# Nanobody edits against a DUF1905 domain protein

The target is a DUF1905 domain-containing protein from the Terrabacteria group of bacteria. The site is a patch of beta strands bordered by loops and a helix, where acidic side chains mix with hydrophobic ones.

Target sequence: MSIVFDSKLEIIESYYIIRIPSTSSEKLPSRGMVMIEGILNGVAFHTPVEPDGKGSHWFKLDENLIKDVEVSAGDTVSLSIEPVSDWYEPDMPEDFMIAIHEAGLIDRWKEITPKAKWDWLRFIRSTKNPSTHQRRIEVACSKLQKGDTRPCCFDRSRCTIMDVSKSGILLD

Starting nanobody (VHH): EVQLQASGGGLVQAGGSLRLSCAASRSIRSFLKMGWYRQAPGKQRELVASIRNSDRINYPDSVKGRFAISRDNAENTVYLQMNSLKPEDTAVYYCNTRELSSQDFWGQGTQVTVSS

Predicted structure:
């Protein structure tokens, strides 16, 4: 089912972002991260939409997509989106994948779902403290060695991209 | 409605190559996925290659390493390069696109015949 809305294209730091209106966000199948396919001003794209820490969702757009649609920050764009069950793989940090390799976990990593990989990415990246970041990588490897597929006790309702958020809440 | 025009088929000897083209009547950037299917007489239509708007590509094992799909957004065209052709590749080849809400569009087929 398509979810249709207009939104303003914003820039926070170097990120082009779209906030999903609460009335549209409520139609998504989860309050956590949802993988979507969509049309932005007639151009197809796919992305995860993430919790903004305020009860709604947001997502970032690739700069090349923005150039192709010829819009600028501050413009209102038309969106039509649909949740999909076939999740795209996350881009994992190099230091995490090195740790996965050194722990002998490559085959285990291939076995878990892309959605689970997104949960691990969000768990690891939701801090600006380097020692906490490293400790979370170690926790992830330990849990994966024990056969766990997802982080426990991770608050899935918060924004985890720290460049555009404060205390898990997307900046205004 | 989307119109898709497939071309480039023909008769070729085993081991030869062909390149199929699929021209779309509107911007291919508006499609979530484009692909090629084939149907031999008495058989089900089967996927040969697909490419998503993210450039994620999928091939079945029967053609992997021999066929290559690509696209040209400026020409609104998707291509299928077919190398090392075998007689079992003989079929009518169809291009297809998918847009949001799972709506598919199909082109007319182009015949590929591979002689032994």
């Amino acid at each position: 089912m398509s979810i249709v809305f207009d939104s303003k294209l914003e820039i926070i730091e170097s990120y082009y972002i779209i906030r999903i209106p609460s009335t549209s966000s409520e139609k998504l199948p989860s309050r956590g991260m949802v993988m979507i396919e969509g049309i932005l001003n007639g151009v197809a794209f796919h992305t995860p939409v993430e919790p903004d820490g305020k009860g709604s969702h947001w997502f970032k757009l690739d700069e090349n997509l923005i150039k192709d649609v010829e819009v600028s920050a501050g413009d209102t764009v038309s969106l039509s989106i649909e949740p999909v069950s076939d999740w795209y793989e996350p881009d994992m940090p190099e230091d995490f994948m090195i740790a996965i390799h050194e722990a002998g976990l490559i085959d285990r990593w291939k076995e878990i779902t892309p959605k689970a990989k997104w949960d691990w990415l969000r768990f690891i990246r939701s801090t600006k403290n380097p020692s906490t970041h490293q400790r979370r990588i170690e926790v992830a490897c330990s849990k994966l060695q024990k056969g766990d597929t997802r982080p426990c006790c991770f608050d899935r309702s918060r924004c985890t991209i720290m460049d555009v958020s404060k205390s898990g809440i997307l900046l205004d | 409605e989307v119109q898709l025009q497939a071309s480039g088929g023909g008769l070729v000897q085993a081991g030869g190559s062909l390149r199929l083209s699929c021209a779309a009547s509107r911007s291919i950037r508006s499609f979530l996925k484009m692909g090629w299917y084939r149907q031999a007489p008495g058989k089900q239509r089967e996927l040969v290659a697909s490419i998503r708007n993210s450039d994620r590509i999928n091939y079945p094992d029967s053609v992997k390493g021999r066929f290559a799909i690509s696209r040209d957004n400026a020409e609104n065209t998707v291509y299928l390069q077919m190398n090392s052709l075998k007689p079992e590749d003989t079929a009518v080849y169809y291009c297809n696109t998918r847009e949001l809400s799972s709506q598919d569009f199909w082109g007319q087929g182009t015949q590929v015949t591979v002689s032994s």

All structures and outcomes here are computed predictions, not laboratory measurements. Residues are numbered sequentially along each chain, not by an antibody scheme. Every edit is on the binder, and each variant is built from and compared with the working design, meaning the best one so far.

## CDR2 and its neighbours

N53T changes a CDR2 asparagine that packs against target A44 and hydrogen-bonds to both the A44 backbone and H46. The variant is predicted to bind about as well as the start, so the edit is not kept. T53 still rests on A44 but makes neither bond. Binder S54 now touches H46, perhaps compensating, while binder L100 loses contact with target E37.

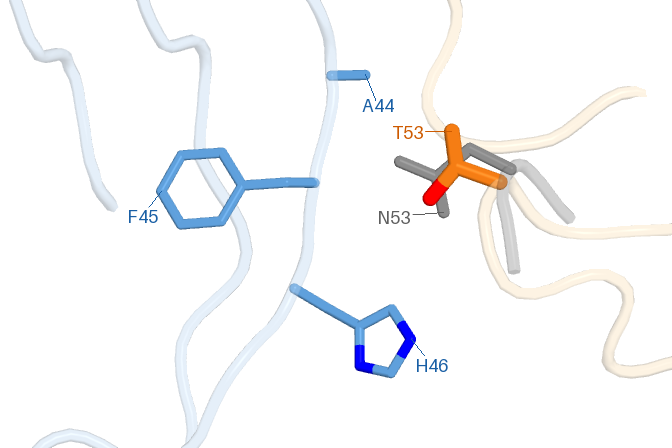
N53T beside target A44, F45 and H46, with the old side chain gray, the new one orange and target residues blue. The close-ups each come from a single predicted structure, whose polar contacts are dashed; some don't hold up in repeat predictions, and the text doesn't count them.

R29N, R52K and R56W replace three arginines. In CDR1, R29 forms a salt bridge with target D68 and a backbone-to-backbone hydrogen bond with A44. In CDR2, R52 and R56 pair with target E37 and D86 respectively, and both lie against Y88. This combination is predicted to bind worse, and it has no reliable placement on the target. Lost charge pairing is a plausible cause, though no one edit can be blamed.

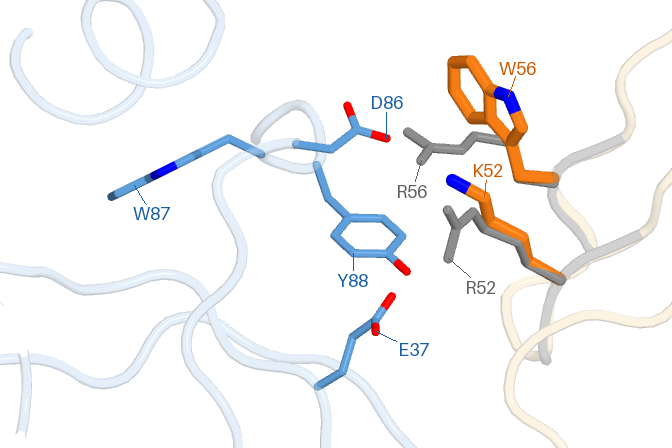
R52K and R56W laid onto the earlier design's pose, near target E37, D86 and Y88.

## The CDR3 and CDR1 contacts

S101G removes a CDR3 hydroxyl. The serine hydrogen-bonds to target S2 and E82, and its backbone also bonds to E82. Predicted binding gets worse, with no well-defined complex. Glycine cannot make the side-chain bonds and probably loosens the loop too.

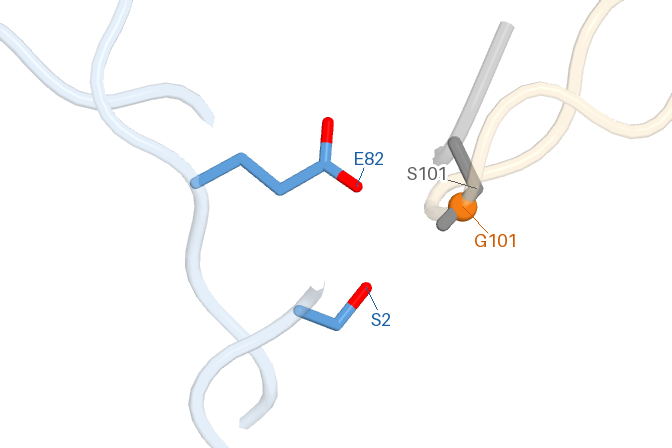
S101G beside target S2 and E82.

R29K, R56K and L100I are all conservative swaps. The arginines pair with target D68 and D86, while L100 in CDR3 lies across target E37, I39, S80 and E82. Together they are predicted to bind worse, and the docking becomes uncertain. Charge and hydrophobicity are preserved, which suggests that shape or reach matters at one or more of these positions.

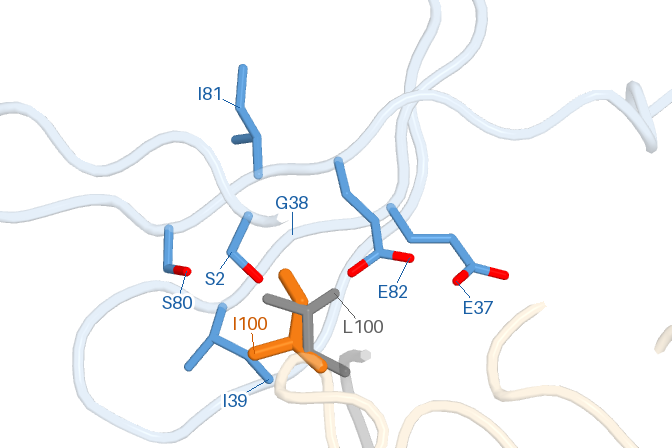
L100I among target E37, I39, S80 and E82.

R29A trims just the arginine that reaches target D68. The result is predicted to bind worse, without a dependable binding geometry. Alanine could still make the backbone bond to target A44, so the missing side chain and its salt bridge are the likely cause.

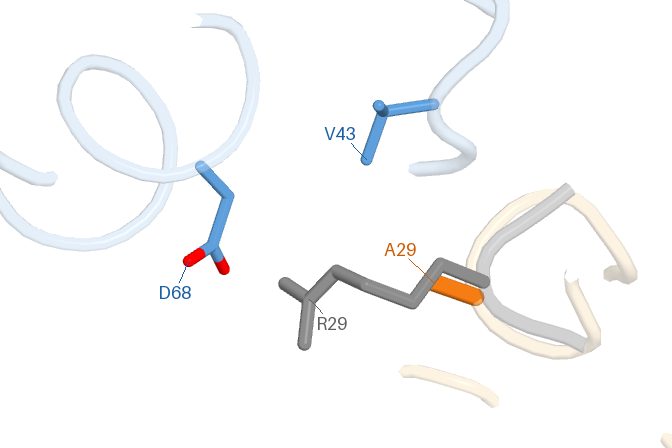
R29A laid onto the earlier design's pose, near target V43 and D68.

Next come S30V, R56W and S101R. S30 in CDR1 only grazes target I39, G42 and A44, R56 meets target D86 and Y88, and S101 bonds to target S2 and E82. This variant is predicted to bind worse and finds no clear seat. All three replacements are bulky for their positions, so crowding is possible, but their effects cannot be separated.

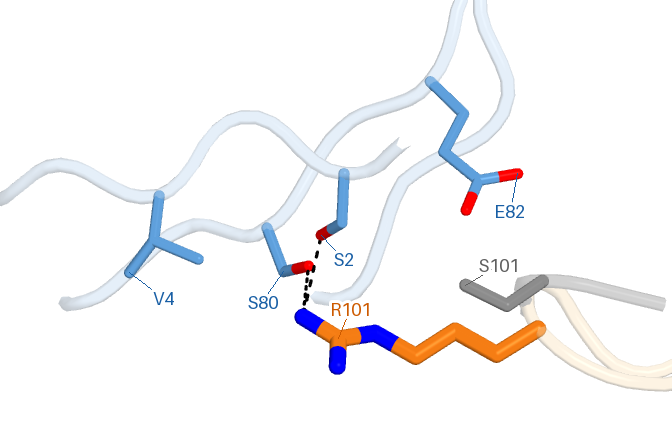
S101R near target S2, S80 and E82.

D104E lengthens a CDR3 aspartate that has no consistent contact with the target. The variant is predicted to bind far better and becomes the working design. E104 makes no steady contact either. Elsewhere, binder R29 gains packing on target V43 and L100 on target G38, while the R52 salt bridge to target E37 and the S101 bond to target S2 disappear. The contacts do not explain the gain, though a change in how CDR3 sits might.

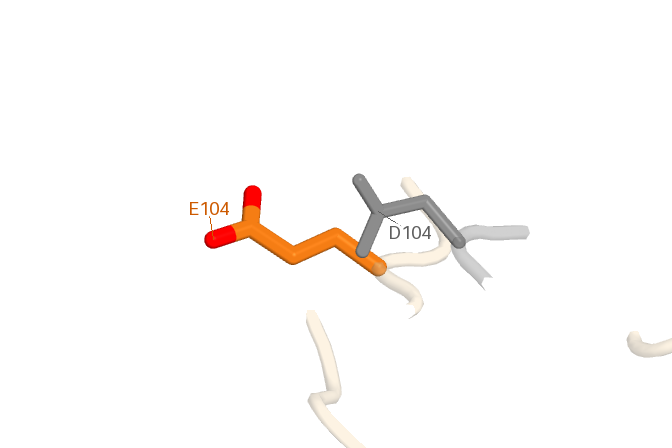
D104E, with no target residue close enough to be drawn.

## CDR2 and the interface arginines

N53T, R56I and N58D all fall in CDR2. In the working design, N53 packs on target A44 and bonds to its backbone, R56 only brushes target E89, and N58 has no steady partner. The trio is predicted to bind better, and all three edits are carried forward.

T53 keeps the backbone bond and extends its packing to target F45, I56 settles against target Y88, and D58 stays out of contact. Binder R52 trades Y88 for a salt bridge with target D86, and S101 regains target S2, while the recent contacts with target V43 and G38 go. Nonpolar surface against aromatic residues may help, but no edit can take the credit, and N53T alone made little difference earlier.

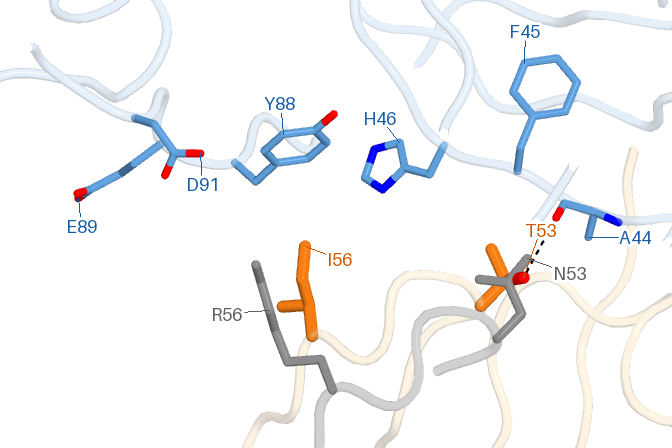
N53T and R56I near target A44, F45, H46 and Y88.

R29Y, L32A and R52N affect the salt bridges from R29 to target D68 and from R52 to target D86, plus the packing of CDR1's L32 on target E37 and A44. Here the design is predicted to bind far worse, with no trustworthy arrangement of the two proteins. Two positive charges and a hydrophobic contact are removed at once, and any of them could matter.

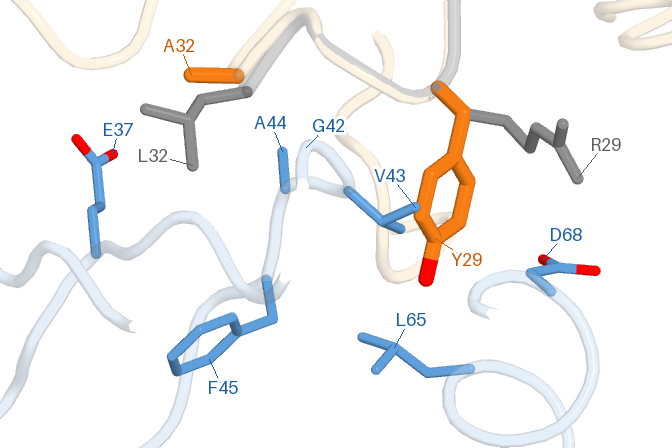
R29Y and L32A laid onto the earlier design's pose, near target E37, A44 and D68.

R98G removes the CDR3 side chain that forms a salt bridge with target E37. Binding is predicted to be far worse. The nanobody still docks, but G98 has no steady contact. Binder L32 picks up target I39, while R52 loses target D86 and T53 loses its bond to the target's A44 backbone. The bridge to E37 may therefore help position the other loops.

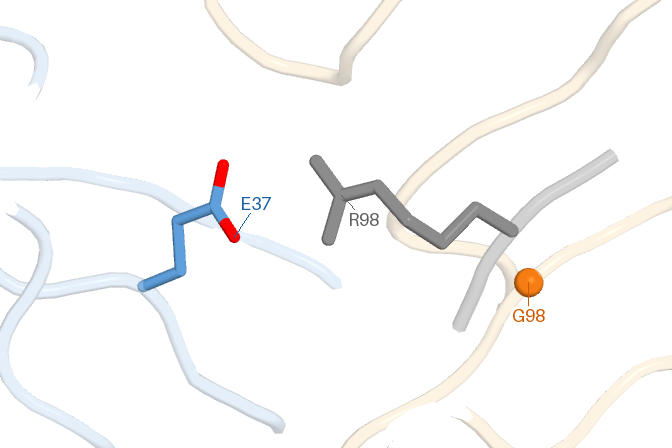
R98G beside target E37.

R29N, now on its own, replaces the arginine that packs and pairs with target D68 next to its backbone bond with A44. It is predicted to bind far worse, and no convincing complex emerges. Asparagine is polar but short and neutral, so like alanine it probably cannot stand in for the salt bridge.

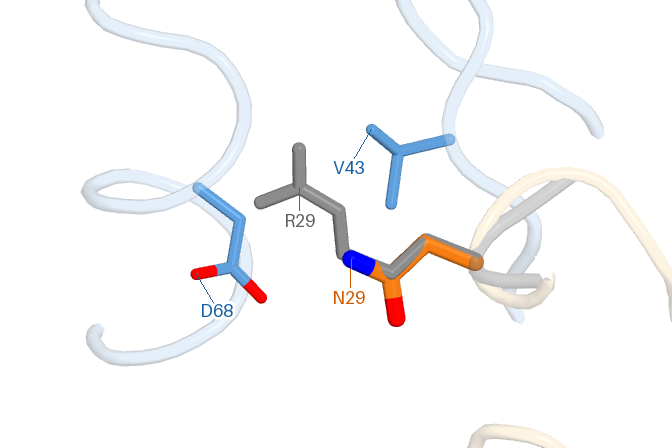
R29N laid onto the earlier design's pose, near target V43 and D68.

## The target's strand surface

T53A, L100F and S101T alter three strand contacts: T53 on target A44 and F45, L100 on target E37, I39, S80 and E82, and S101 on target S2 and E82. The combination is predicted to bind far worse, its position unresolved. Lost packing at 53 or extra bulk in CDR3 could be responsible.

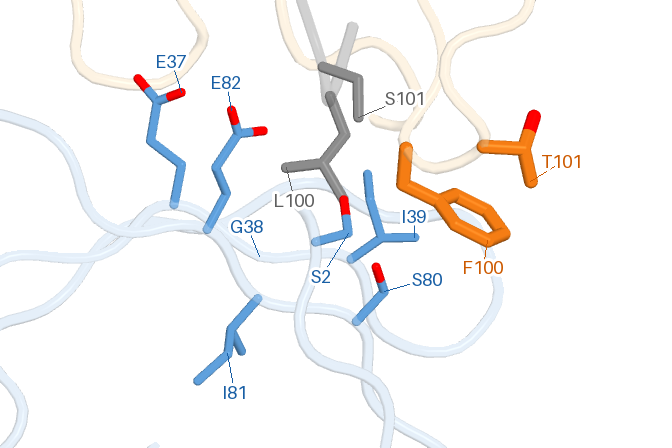
L100F and S101T near target S2, E37, I39, S80 and E82.

L32M, R98G and L100R change three residues that all touch target E37, the leucines by packing and the arginine through its charge. This variant, too, is predicted to bind far worse, and it lacks a reliable fit. R98G is already damaging alone, and an arginine at 100 does not appear to make up for it.

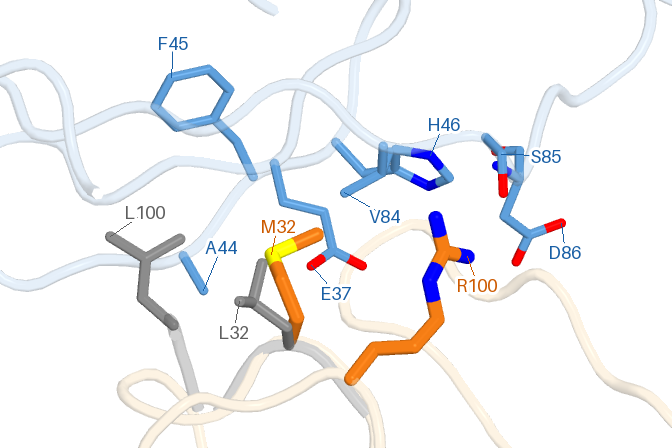
L100R and L32M laid onto the earlier design's pose, near target E37, A44 and H46.

L100F by itself puts an aromatic ring where leucine meets target E37, I39, S80 and E82. Predicted binding is far worse, with no settled orientation. Hydrophobicity alone seems insufficient. The spot probably suits leucine's size and branching, consistent with the earlier variants carrying isoleucine or arginine.

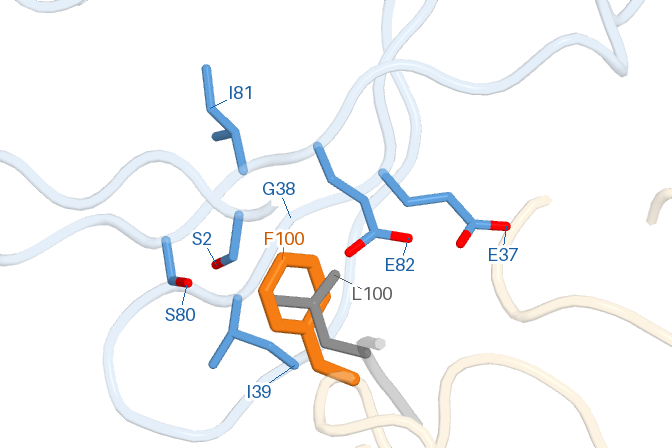
L100F among target E37, I39, S80 and E82.

S30I enlarges the serine that lightly touches target I39, G42 and A44. The design is predicted to bind far worse and cannot be placed with confidence. A light contact need not mean spare room: a branched side chain may crowd the target or distort CDR1, which would also fit the variant containing S30V.

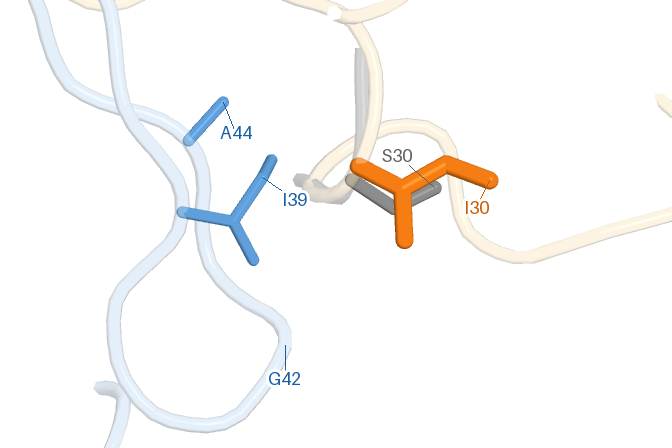
S30I facing target I39, G42 and A44.

R98L swaps the partner of target E37 for a sizeable nonpolar residue. It is predicted to bind far worse, leaving the docking in doubt. Since neither leucine nor glycine serves here, the position probably needs its positive charge.

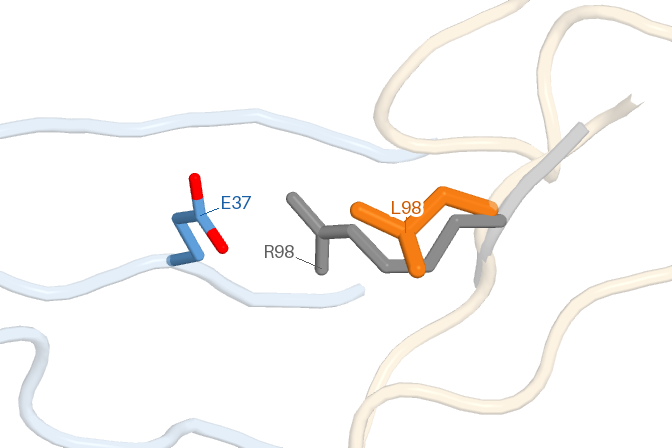
R98L beside target E37.

## CDR1 and the adjoining CDR2

F31M, R52W and T53V come together. F31 skims target A44, R52 pairs with target D86, and T53 packs on target A44 and F45 while bonding to the A44 backbone. The variant is predicted to bind far worse, with no credible bound structure. Losing R52's charge or T53's hydroxyl may contribute, as may tryptophan's bulk, but the cause is not isolated.

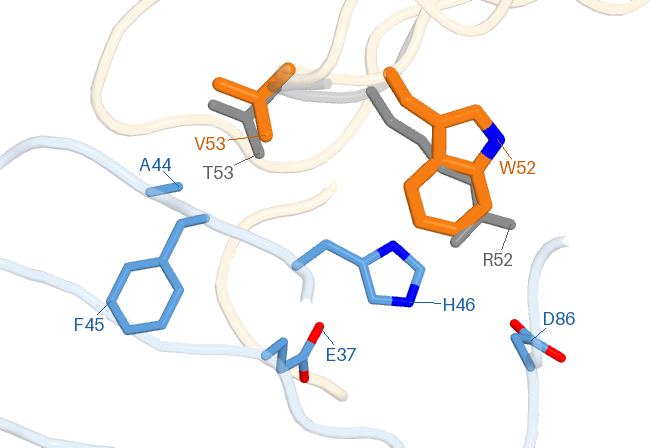
T53V and R52W near target A44, F45, H46 and D86.

K33E reverses the charge of a CDR1 lysine with no steady target contact. This edit is predicted to bind far better and joins the working design. E33 has no steady contact either. Binder T53 switches its hydrogen bond from the target's A44 backbone to H46, and L100 regains target G38, while R52 lets go of target D86 and S101 of target S2. These shifts do not account for the gain, and an indirect effect on the binder's loops is only a guess.

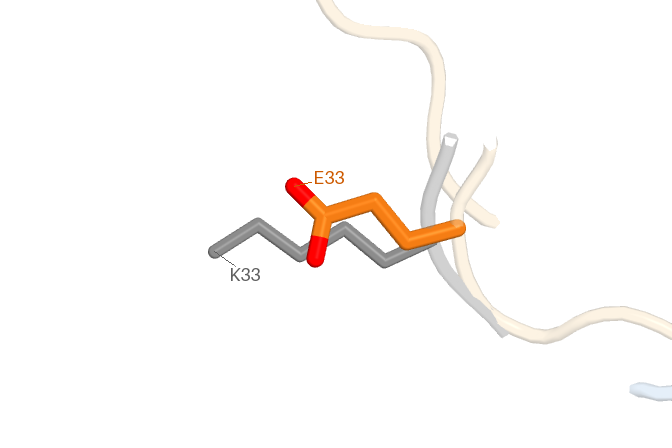
K33E, with no target residue near enough to be drawn.

## The interface as a whole

The best design overall carries K33E, N53T, R56I, N58D and D104E. It is predicted to bind far better than the start, with a confidently modelled interface.

Final sequence: EVQLQASGGGLVQAGGSLRLSCAASRSIRSFLEMGWYRQAPGKQRELVASIRTSDIIDYPDSVKGRFAISRDNAENTVYLQMNSLKPEDTAVYYCNTRELSSQEFWGQGTQVTVSS

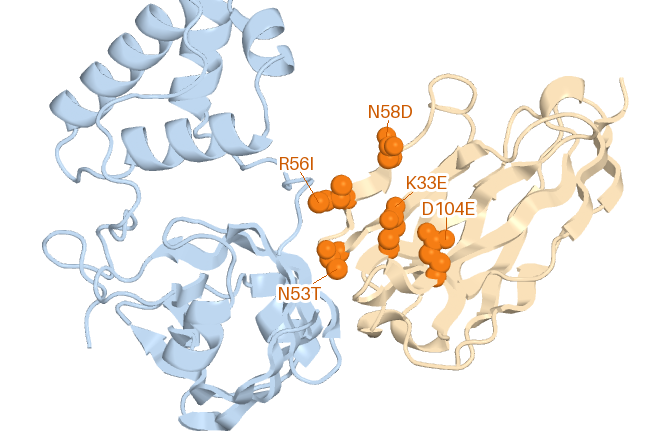
The final complex, with the target pale blue, the binder pale orange and the side chains that differ from the start as orange spheres.

The predictions favor arginines at binder positions 29 and 98, paired with target D68 and E37, with R29 also bonding backbone to backbone with target A44. They favor leucine at 100, lying over target E37, G38, I39, S80 and E82, beside a serine at 101 that hydrogen-bonds to E82. Position 30 appears to need a small residue.

Around that core, binder L32 packs on target E37 and A44, T53 meets target A44, F45 and H46, and R52 and I56 lie against target Y88. These preferences are less certain, as they rest mostly on combined edits. Glutamates at binder positions 33 and 104 are each strongly favored despite making no steady contact.

By these predictions, the things to avoid are neutral residues at 29 or 98, an aromatic ring at 100, glycine at 101 and branched bulk at 30.